The target is a ComF family protein from Alteromonadales.

Target sequence: MKTATWSQGNLNYVCDYPPYWIYGESKTHNPHRTQDTYRVMDMKNPDSRNYQTSLRHFQGKLLGFFRRFPELERYAAINLAIIPSSTAGKESVPLRAIVQHLNLNLPQTIRYNPQFLVRTYSVPSAHEGGQRNEQIHLDSIVVGTDIEPNVPLILLDDVYTTGSSMNACTRLLREAGVEHIYQLVLGKTV

Starting minibinder sequence: MTAKERNIKQLRKNIKKLFDSIIKTYEKYKKDGDGDGDDDDLLKDLKKQIKFLITLSKILKKLES

Predicted complex (target, then binder):
Amino acid sequence: MKTATWSQGNLNYVCDYPPYWIYGESKTHNPHRTQDTYRVMDMKNPDSRNYQTSLRHFQGKLLGFFRRFPELERYAAINLAIIPSSTAGKESVPLRAIVQHLNLNLPQTIRYNPQFLVRTYSVPSAHEGGQRNEQIHLDSIVVGTDIEPNVPLILLDDVYTTGSSMNACTRLLREAGVEHIYQLVLGKTV
Amino acid sequence: MTAKERNIKQLRKNIKKLFDSIIKTYEKYKKDGDGDGDDDDLLKDLKKQIKFLITLSKILKKLES
């Protein structure tokens, strides 16, 4: 885990996710890419031969990190929201599998509800460069149910790039009354 | 306006946009419905949009209750 200790004010993340160097001739020489970087790539493609092994790896790392979460000493249950895909109606199979693994192996309950954050129409993906504007996420995502204001909430995504979707969802949840939000991703770029 | 009222307003707006998109897709399907492969793609798209409209409508109903 790149993040050693849970932070409420800063992004929590498992590994670096540096871009592939287009200007270099060798893709294997990026010193900031690790085995975890390639595991994030494999989890984004369920057809990958390494999908299941990479999923189990992040399940294990996140279980260990959640066992050190101070809020789970105070709460028998906490909330978790997954940042919606840029494609409306699409659910993240790997992130849901991580949450299920946490619930099977923790004494506390991690309450995932897909209605906490709902993408109501598709927007361009981060790879298309059109998602630097936080407003596009604020317009396309709604909080679809009431959320307990004093229960801690983990806001989960697979990759952090510009932070536009993470910032928008944090703002939407805060405006809905959520007082304690913890941002968590598998891979952080930049 | 409350955050819940804002979410309801935004959801209604986006449901209307989706409905308009469904109508446009249906009209294109009806015009091009001569049985070639493009008709199958339009029908798949239409089904996806309708399924999603039902999902958003259920969320709106819950928020308004």
């Amino acid at each position: 885990m790149k993040t050693a200790t849970w932070s409420q004010g800063n992004l929590n993340y498992v590994c670096d996710y540096p871009p592939y160097w287009i200007y270099g001739e060798s893709k294997t020489h990026n010193p900031h890419r690790t085995q975890d970087t390639y595991r994030v790539m494999d989890m984004k493609n369920p057809d990958s031969r390494n999908y299941q092994t990479s999923l189990r790896h992040f399940q294990g790392k996140l279980l260990g990190f959640f066992r050190r979460f101070p809020e789970l000493e105070r709460y028998a249950a906490i909330n978790l929201a997954i940042i919606p895909s840029s494609t409306a109606g699409k659910e993240s199979v790997p992130l849901r599998a991580i949450v299920q693994h946490l619930n099977l192996n923790l004494p506390q309950t991690i309450r995932y509800n897909p209605q906490f954050l709902v993408r109501t129409y598709s927007v361009p993906s981060a790879h298309e460069g059109g998602q630097r504007n936080e407003q596009i996420h604020l317009d396309s995502i709604v909080v679809g149910t009431d959320i307990e204001p004093n229960v801690p909430l983990i806001l989960l995504d697979d990759v952090y790039t510009t932070g536009s979707s993470m910032n928008a969802c944090t703002r939407l949840l805060r405006e809905a009354g959520v007082e304690h939000i913890y941002q968590l991703v598998l891979g952080k770029t930049v | 306006m409350t955050a819940k009222e804002r979410n309801i307003k935004q959801l209604r707006k986006n449901i209307k946009k989706l409905f308009d998109s469904i109508i446009k897709t249906y009209e294109k399907y009806k015009k091009d419905g001569d049985g070639d492969g493009d008709d199958d793609d339009l029908l798949k798209d239409l089904k996806k949009q309708i399924k999603f409209l039902i999902t958003l409508s259920k969320i709106l109903k819950k928020l308004e209750s």

All structures and binding effects described here come from computational prediction, and none was measured.

The first mutant was F52H, in the binder's second helix, where the phenylalanine lay against the target's loop residues A88, G89 and T120. The change was computed to be favorable, and F52H became the incumbent. The histidine kept the contact with A88 and formed hydrogen bonds to the backbone of target R119 and T120. Exposed backbone offers polar partners that a phenyl ring cannot hydrogen-bond to in this way, so a smaller, polar ring probably suited the site better.

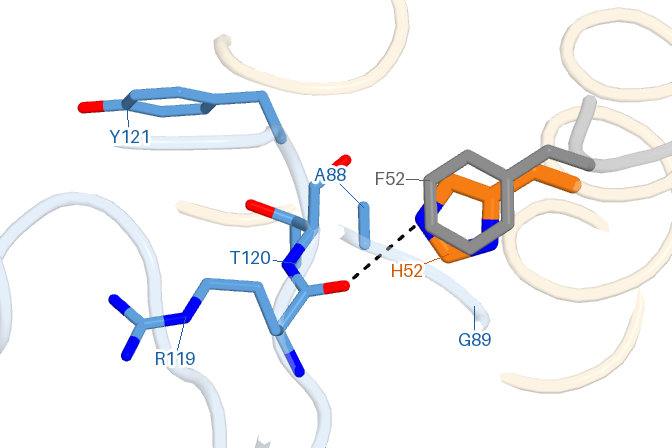
F52H beside target A88, G89, R119, T120 and Y121, with the old side chain in gray, the new one in orange and target residues in blue. These views use one predicted model apiece and draw its polar contacts as dashes; the description keeps to bonds found in a majority of the models.

K62L/L63R altered the end of the second helix. Binder K62 had only grazed target Q115 and T145, while L63 rested on G144 and T145. The pair was computed to be strongly unfavorable, and the binder could no longer be placed reliably on the target. Putting a charge in place of a contacting leucine may have been costly, but the two effects could not be separated.

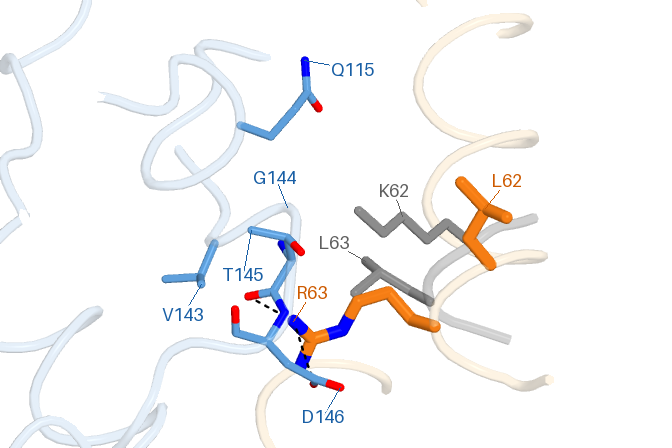
K62L/L63R near target Q115, V143, G144, T145 and D146.

I59L came next, at a second-helix isoleucine that sat against target Q115, V118 and G144. It was computed to be unfavorable. The leucine reached the same residues, and binder K62 even gained a hydrogen bond to Q115, so the contacts did not explain the loss. Leucine branches one carbon farther from the backbone than isoleucine and may have fitted this patch less closely.

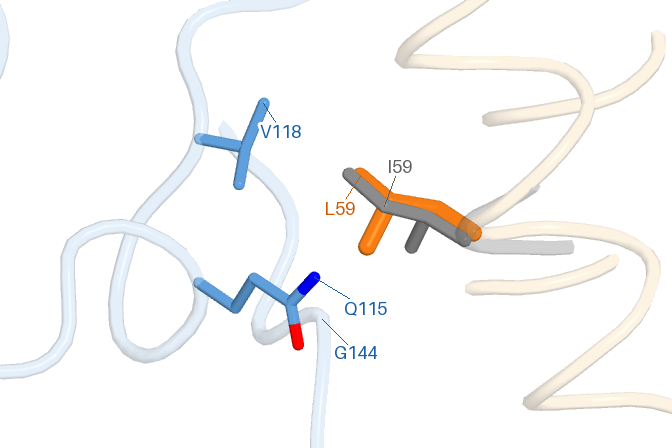
I59L with target Q115, V118 and G144.

In the first helix, L11K replaced a leucine that touched V142, on a target strand. The computed effect was very unfavorable, with no dependable binding position. A lysine pressed against valine would give up water around its charge with little in return, a plausible reason for the result.

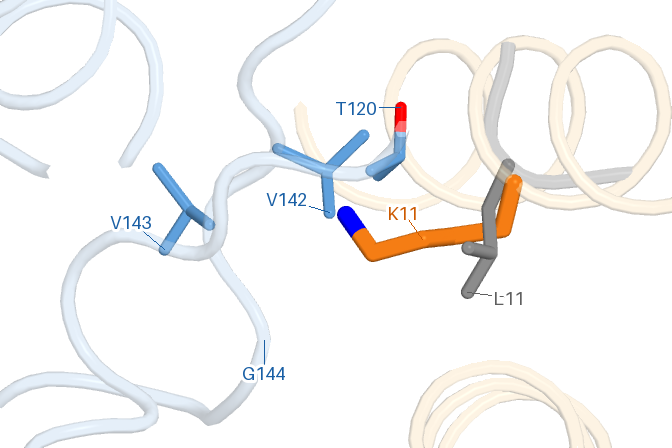
L11K, laid onto the incumbent's pose, with target T120, V142, V143 and G144.

K4I/L11I combined two first-helix changes. Binder K4 had formed a salt bridge with target D146, and L11 supplied the contact with V142. This mutant was computed to be highly unfavorable, and its placement was uncertain. Isoleucine could not keep the salt bridge at position 4, and at position 11 it preserved the nonpolar character but altered the shape. Either change could have been responsible.

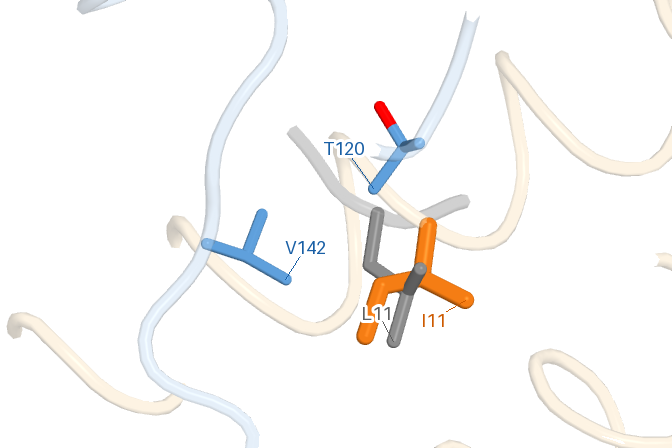
The L11I change of K4I/L11I, with target T120 and V142.

L63S put a small polar residue in place of the binder leucine lying on target G144 and T145. The change was computed to be strongly unfavorable and left no trustworthy model of the complex. Glycine has no side chain, so its backbone is open to cover by a neighbor, and serine was probably too short to provide that cover.

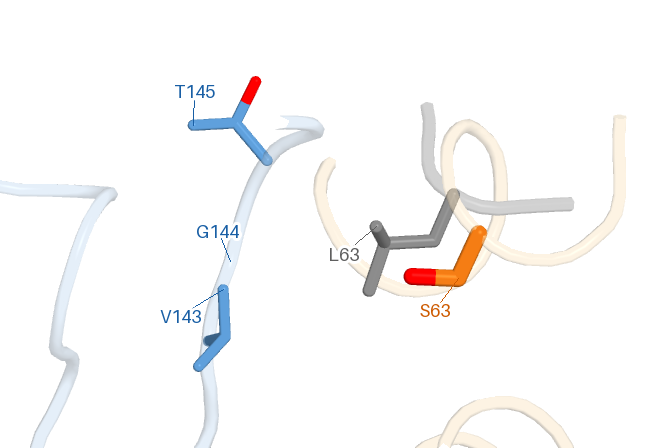
L63S near target V143, G144 and T145.

L63V exchanged the same leucine, over G144 and T145, for a shorter nonpolar residue. Valine was also computed to be very unfavorable, again without a settled binding position. Nonpolar character alone was evidently insufficient, and reach may have mattered.

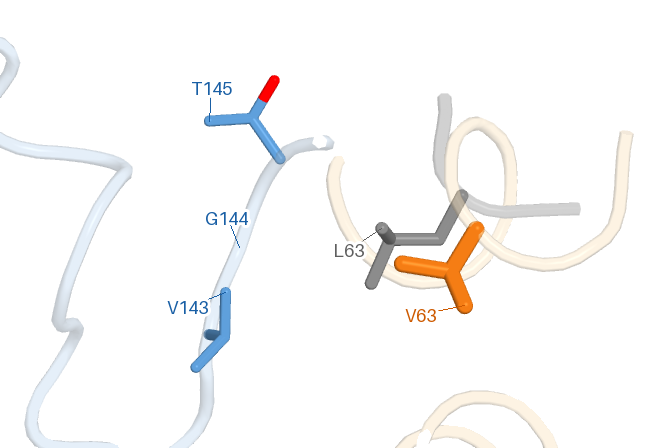
L63V near target V143, G144 and T145.

With L63I, the side chain facing G144 and T145 kept its size and differed only in branching. It too was computed to be unfavorable by a wide margin, and the binder's position remained unresolved. Isoleucine, like valine, branches next to the backbone, which may have limited its reach or suited the helix end poorly.

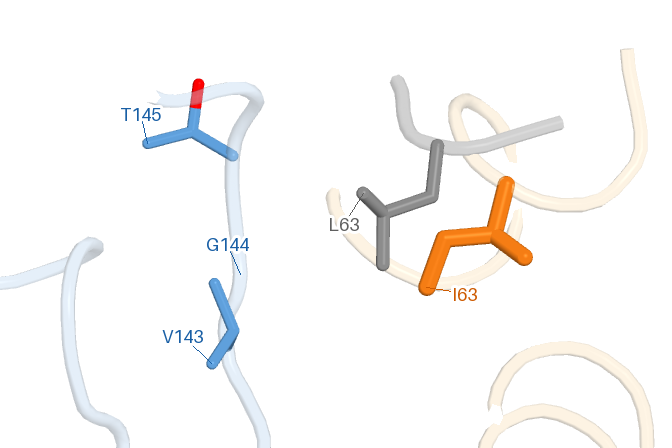
L63I near target V143, G144 and T145.

K4Y replaced the first-helix lysine that paired with target D146. The change was computed to be about neutral, and the incumbent stayed. The tyrosine made no lasting contact with the target, so the salt bridge appeared dispensable, as exposed ion pairs often are. This also made L11I the likelier source of the earlier K4I/L11I loss, although isoleucine at position 4 was never tested alone.

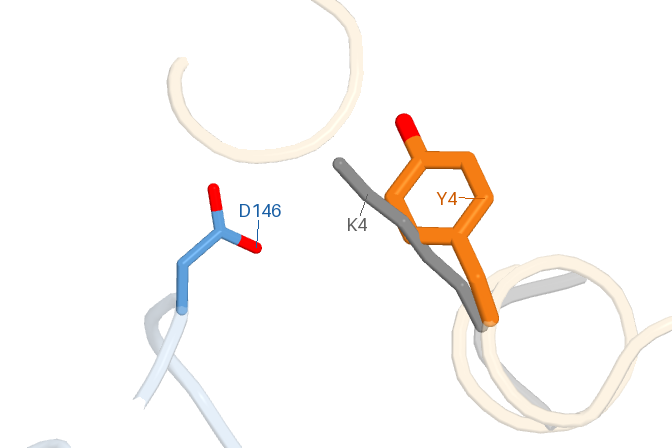
K4Y with target D146.

A3R/I59L changed a residue in each helix. Binder A3 had touched E175 on a target helix, and I59 lay against Q115, V118 and G144. Together the changes were computed to be strongly unfavorable, and no reliable arrangement of the complex emerged. An arginine near a glutamate might look attractive, but there was no evidence that they paired. I59L had already been a loss alone, and the larger loss here suggested that A3R added to it.

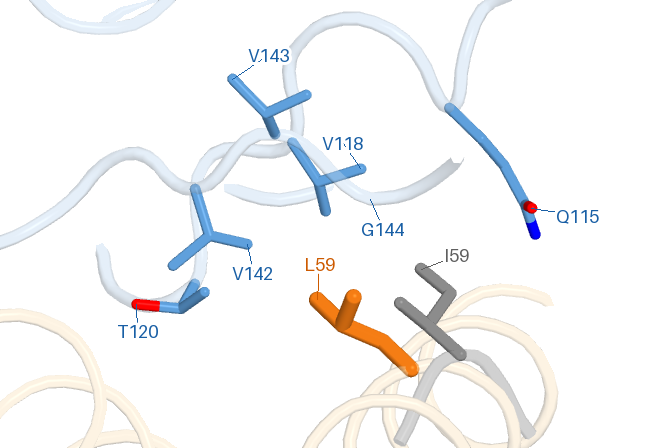
The I59L change of A3R/I59L, with target Q115, V118, T120, V142, V143 and G144.

N14G removed a first-helix side chain that touched target T120 and Y121 and hydrogen-bonded to both T120 and the backbone of D139. The change was computed to be strongly favorable, and F52H/N14G became the incumbent. The glycine only brushed T120 and Y121. Binder H52 gained contact with G89, while K4 lost its salt bridge and Q10 lost its hydrogen bond and close contact with D139. These mostly lost contacts did not account for the gain. One possibility was that the asparagine had crowded the T120 loop, and that removing it let the binder settle better despite glycine's usual cost to a helix.

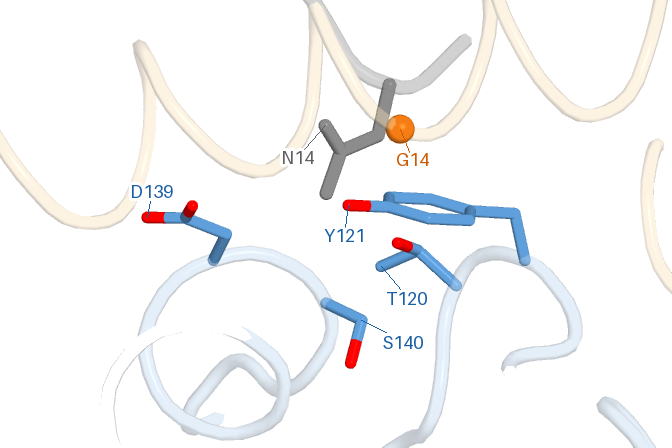
N14G with target T120, Y121, D139 and S140.

K48M was made at a second-helix lysine that had no persistent contact with the target. Its computed effect was essentially neutral, and it was not carried forward. The methionine reached target G89 and K90, and binder Q10 touched D139 again and hydrogen-bonded to the backbone of L138 and D139. Meanwhile, binder N7 lost its hydrogen bond and packing with V143. The gains and losses may have canceled.

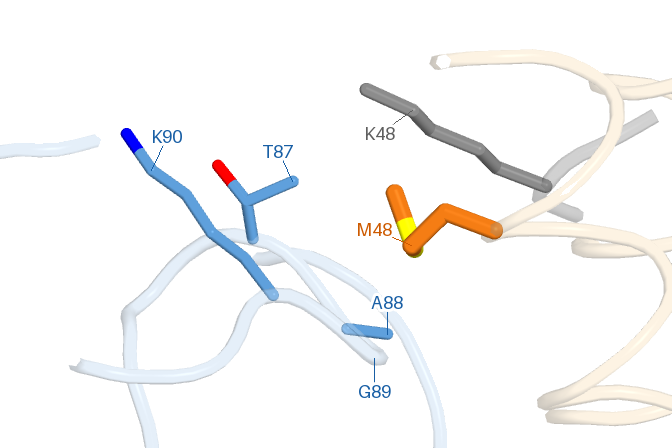
K48M beside target T87, A88, G89 and K90.

L63Q returned to the leucine near the binder's C-terminus, which in this incumbent rested on target G144. It was computed to be unfavorable. The glutamine hydrogen-bonded to the backbone of V143, and binder Q10 and K13 picked up contacts with D139 and Y121, respectively. However, A3 lost E175 and N7 no longer packed against V143. The new hydrogen bond apparently did not repay the loss of the leucine's cover over G144.

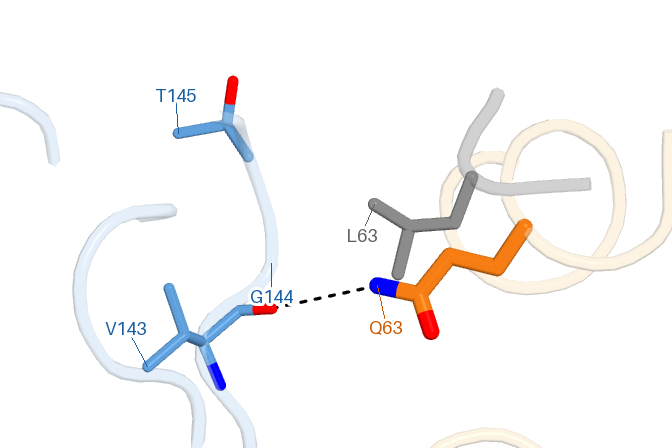
L63Q near target V143, G144 and T145.

I59L was then tried on the F52H/N14G incumbent, where the isoleucine still met target Q115, V118 and G144. This time it was computed to be very unfavorable. The leucine kept V118 and G144 but lost Q115, and at the start of the other helix A3 came away from E175. A second loss from this change alone strengthened the inference that the site distinguished side-chain shapes.

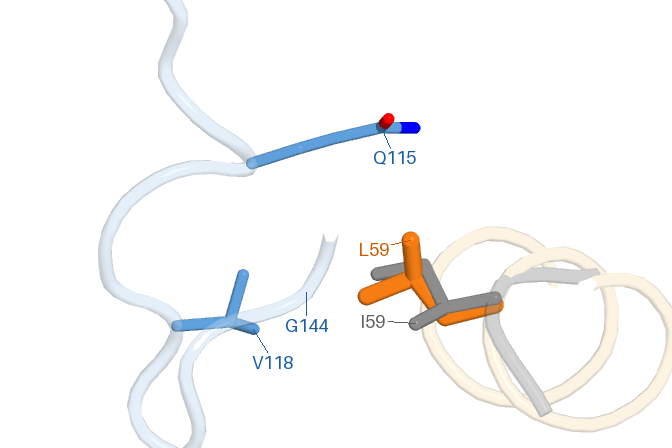
I59L in the F52H/N14G design, with target Q115, V118 and G144.

R6Y/I59T replaced a first-helix arginine in marginal contact with target E175, along with the isoleucine on Q115, V118 and G144. The combination was computed to be unfavorable. The tyrosine found no stable partner. The threonine hydrogen-bonded to Q115 and still touched G144, but no longer reached V118. Binder K4 regained its salt bridge with D146, and A3 lost E175. Threonine branches like isoleucine but offers less nonpolar surface, which may have mattered, although R6Y could also have caused the loss.

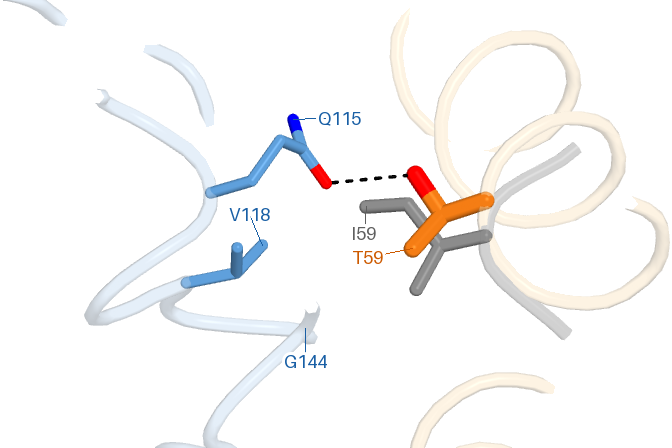
The I59T change of R6Y/I59T, with target Q115, V118 and G144.

N7H/Q10A changed residues about a turn apart on the first helix. Binder N7 had lain against target V142 and V143 and hydrogen-bonded to the V143 backbone, while Q10 only skimmed D139 and V142. The pair was computed to be favorable and joined F52H and N14G in the incumbent. The histidine kept the V142 contact and the backbone hydrogen bond. The alanine sat against T120 and hydrogen-bonded to it through its own backbone. Binder L11 now also touched T120 and K13 reached Y121, whereas A3 lost E175 and I59 lost Q115 and V118. The smaller residue at position 10 may have let the helix approach the T120 loop, but neither change was tested separately.

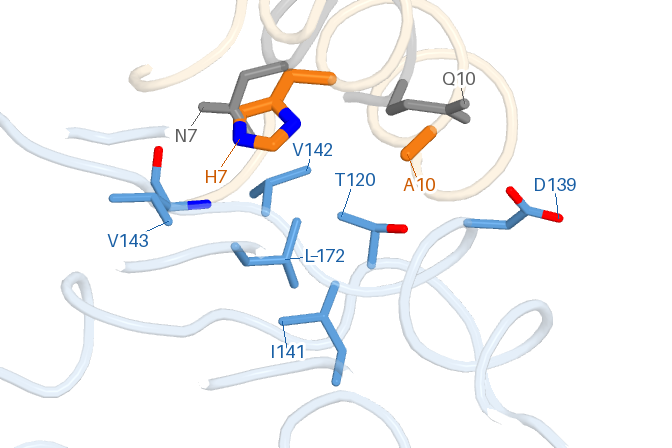
N7H/Q10A with target T120, D139, I141, V142, V143 and L172.

L63Y was made on this incumbent, in which the leucine no longer held a regular contact with the target. The change was computed to be roughly neutral and was not kept. The tyrosine hydrogen-bonded to the backbone of target V143. Binder R6 gained a hydrogen bond to the L138 backbone, I59 regained V118, and K62 touched T145, all without a net benefit. Position 63 may have become more tolerant once it stopped covering G144, or tyrosine may simply have been an adequate substitute.

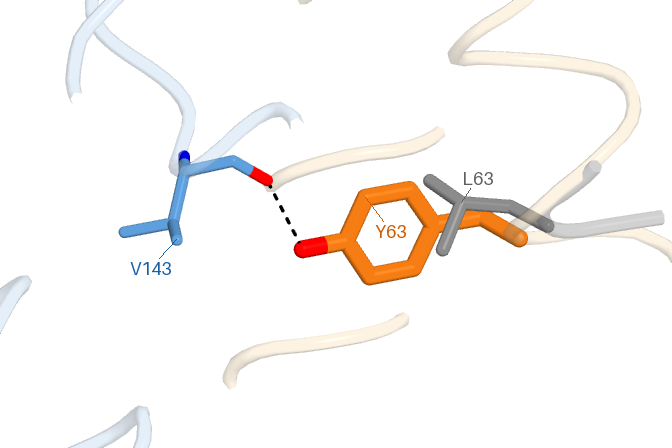
L63Y with target V143.

The best design overall was N7H/Q10A/N14G/F52H. It was computed to be far more favorable than the starting binder, and its interface was predicted with confidence.

Final sequence: MTAKERHIKALRKGIKKLFDSIIKTYEKYKKDGDGDGDDDDLLKDLKKQIKHLITLSKILKKLES

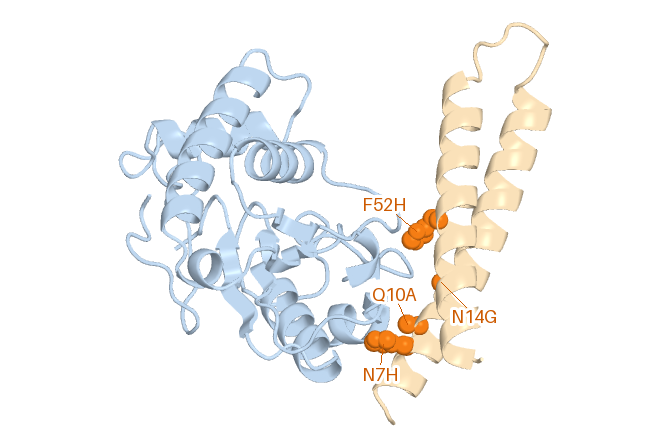
The final complex, with the target in pale blue, the binder in pale orange and the side chains that differ from the start as orange spheres.

The predictions favored a binder that fitted closely around the target's T120 loop and the stretch from V142 to G144. In the final model, binder A10, L11 and L56 surrounded T120, K13 and K17 lay against Y121, and R6 formed a salt bridge with E175, although L56, K13 and K17 were never varied. Small residues were preferred facing the loop: glycine at 14 and, as part of a pair, alanine at 10. Polar rings suited the exposed target backbone, with histidine at 52 bonding to R119 beside A88 and G89, and histidine at 7, the other half of that pair, bonding to V143.

The nonpolar contacts appeared to need particular shapes: leucine at 11 against V142, isoleucine at 59 against G144, and leucine at 63 for as long as it covered G144. The predictions argued against a charge at 11, leucine at 59, and short, beta-branched or glutamine replacements for a contacting L63. The salt bridge at position 4 and added contact from position 48 mattered little, and extra hydrogen bonds did not by themselves improve predicted binding.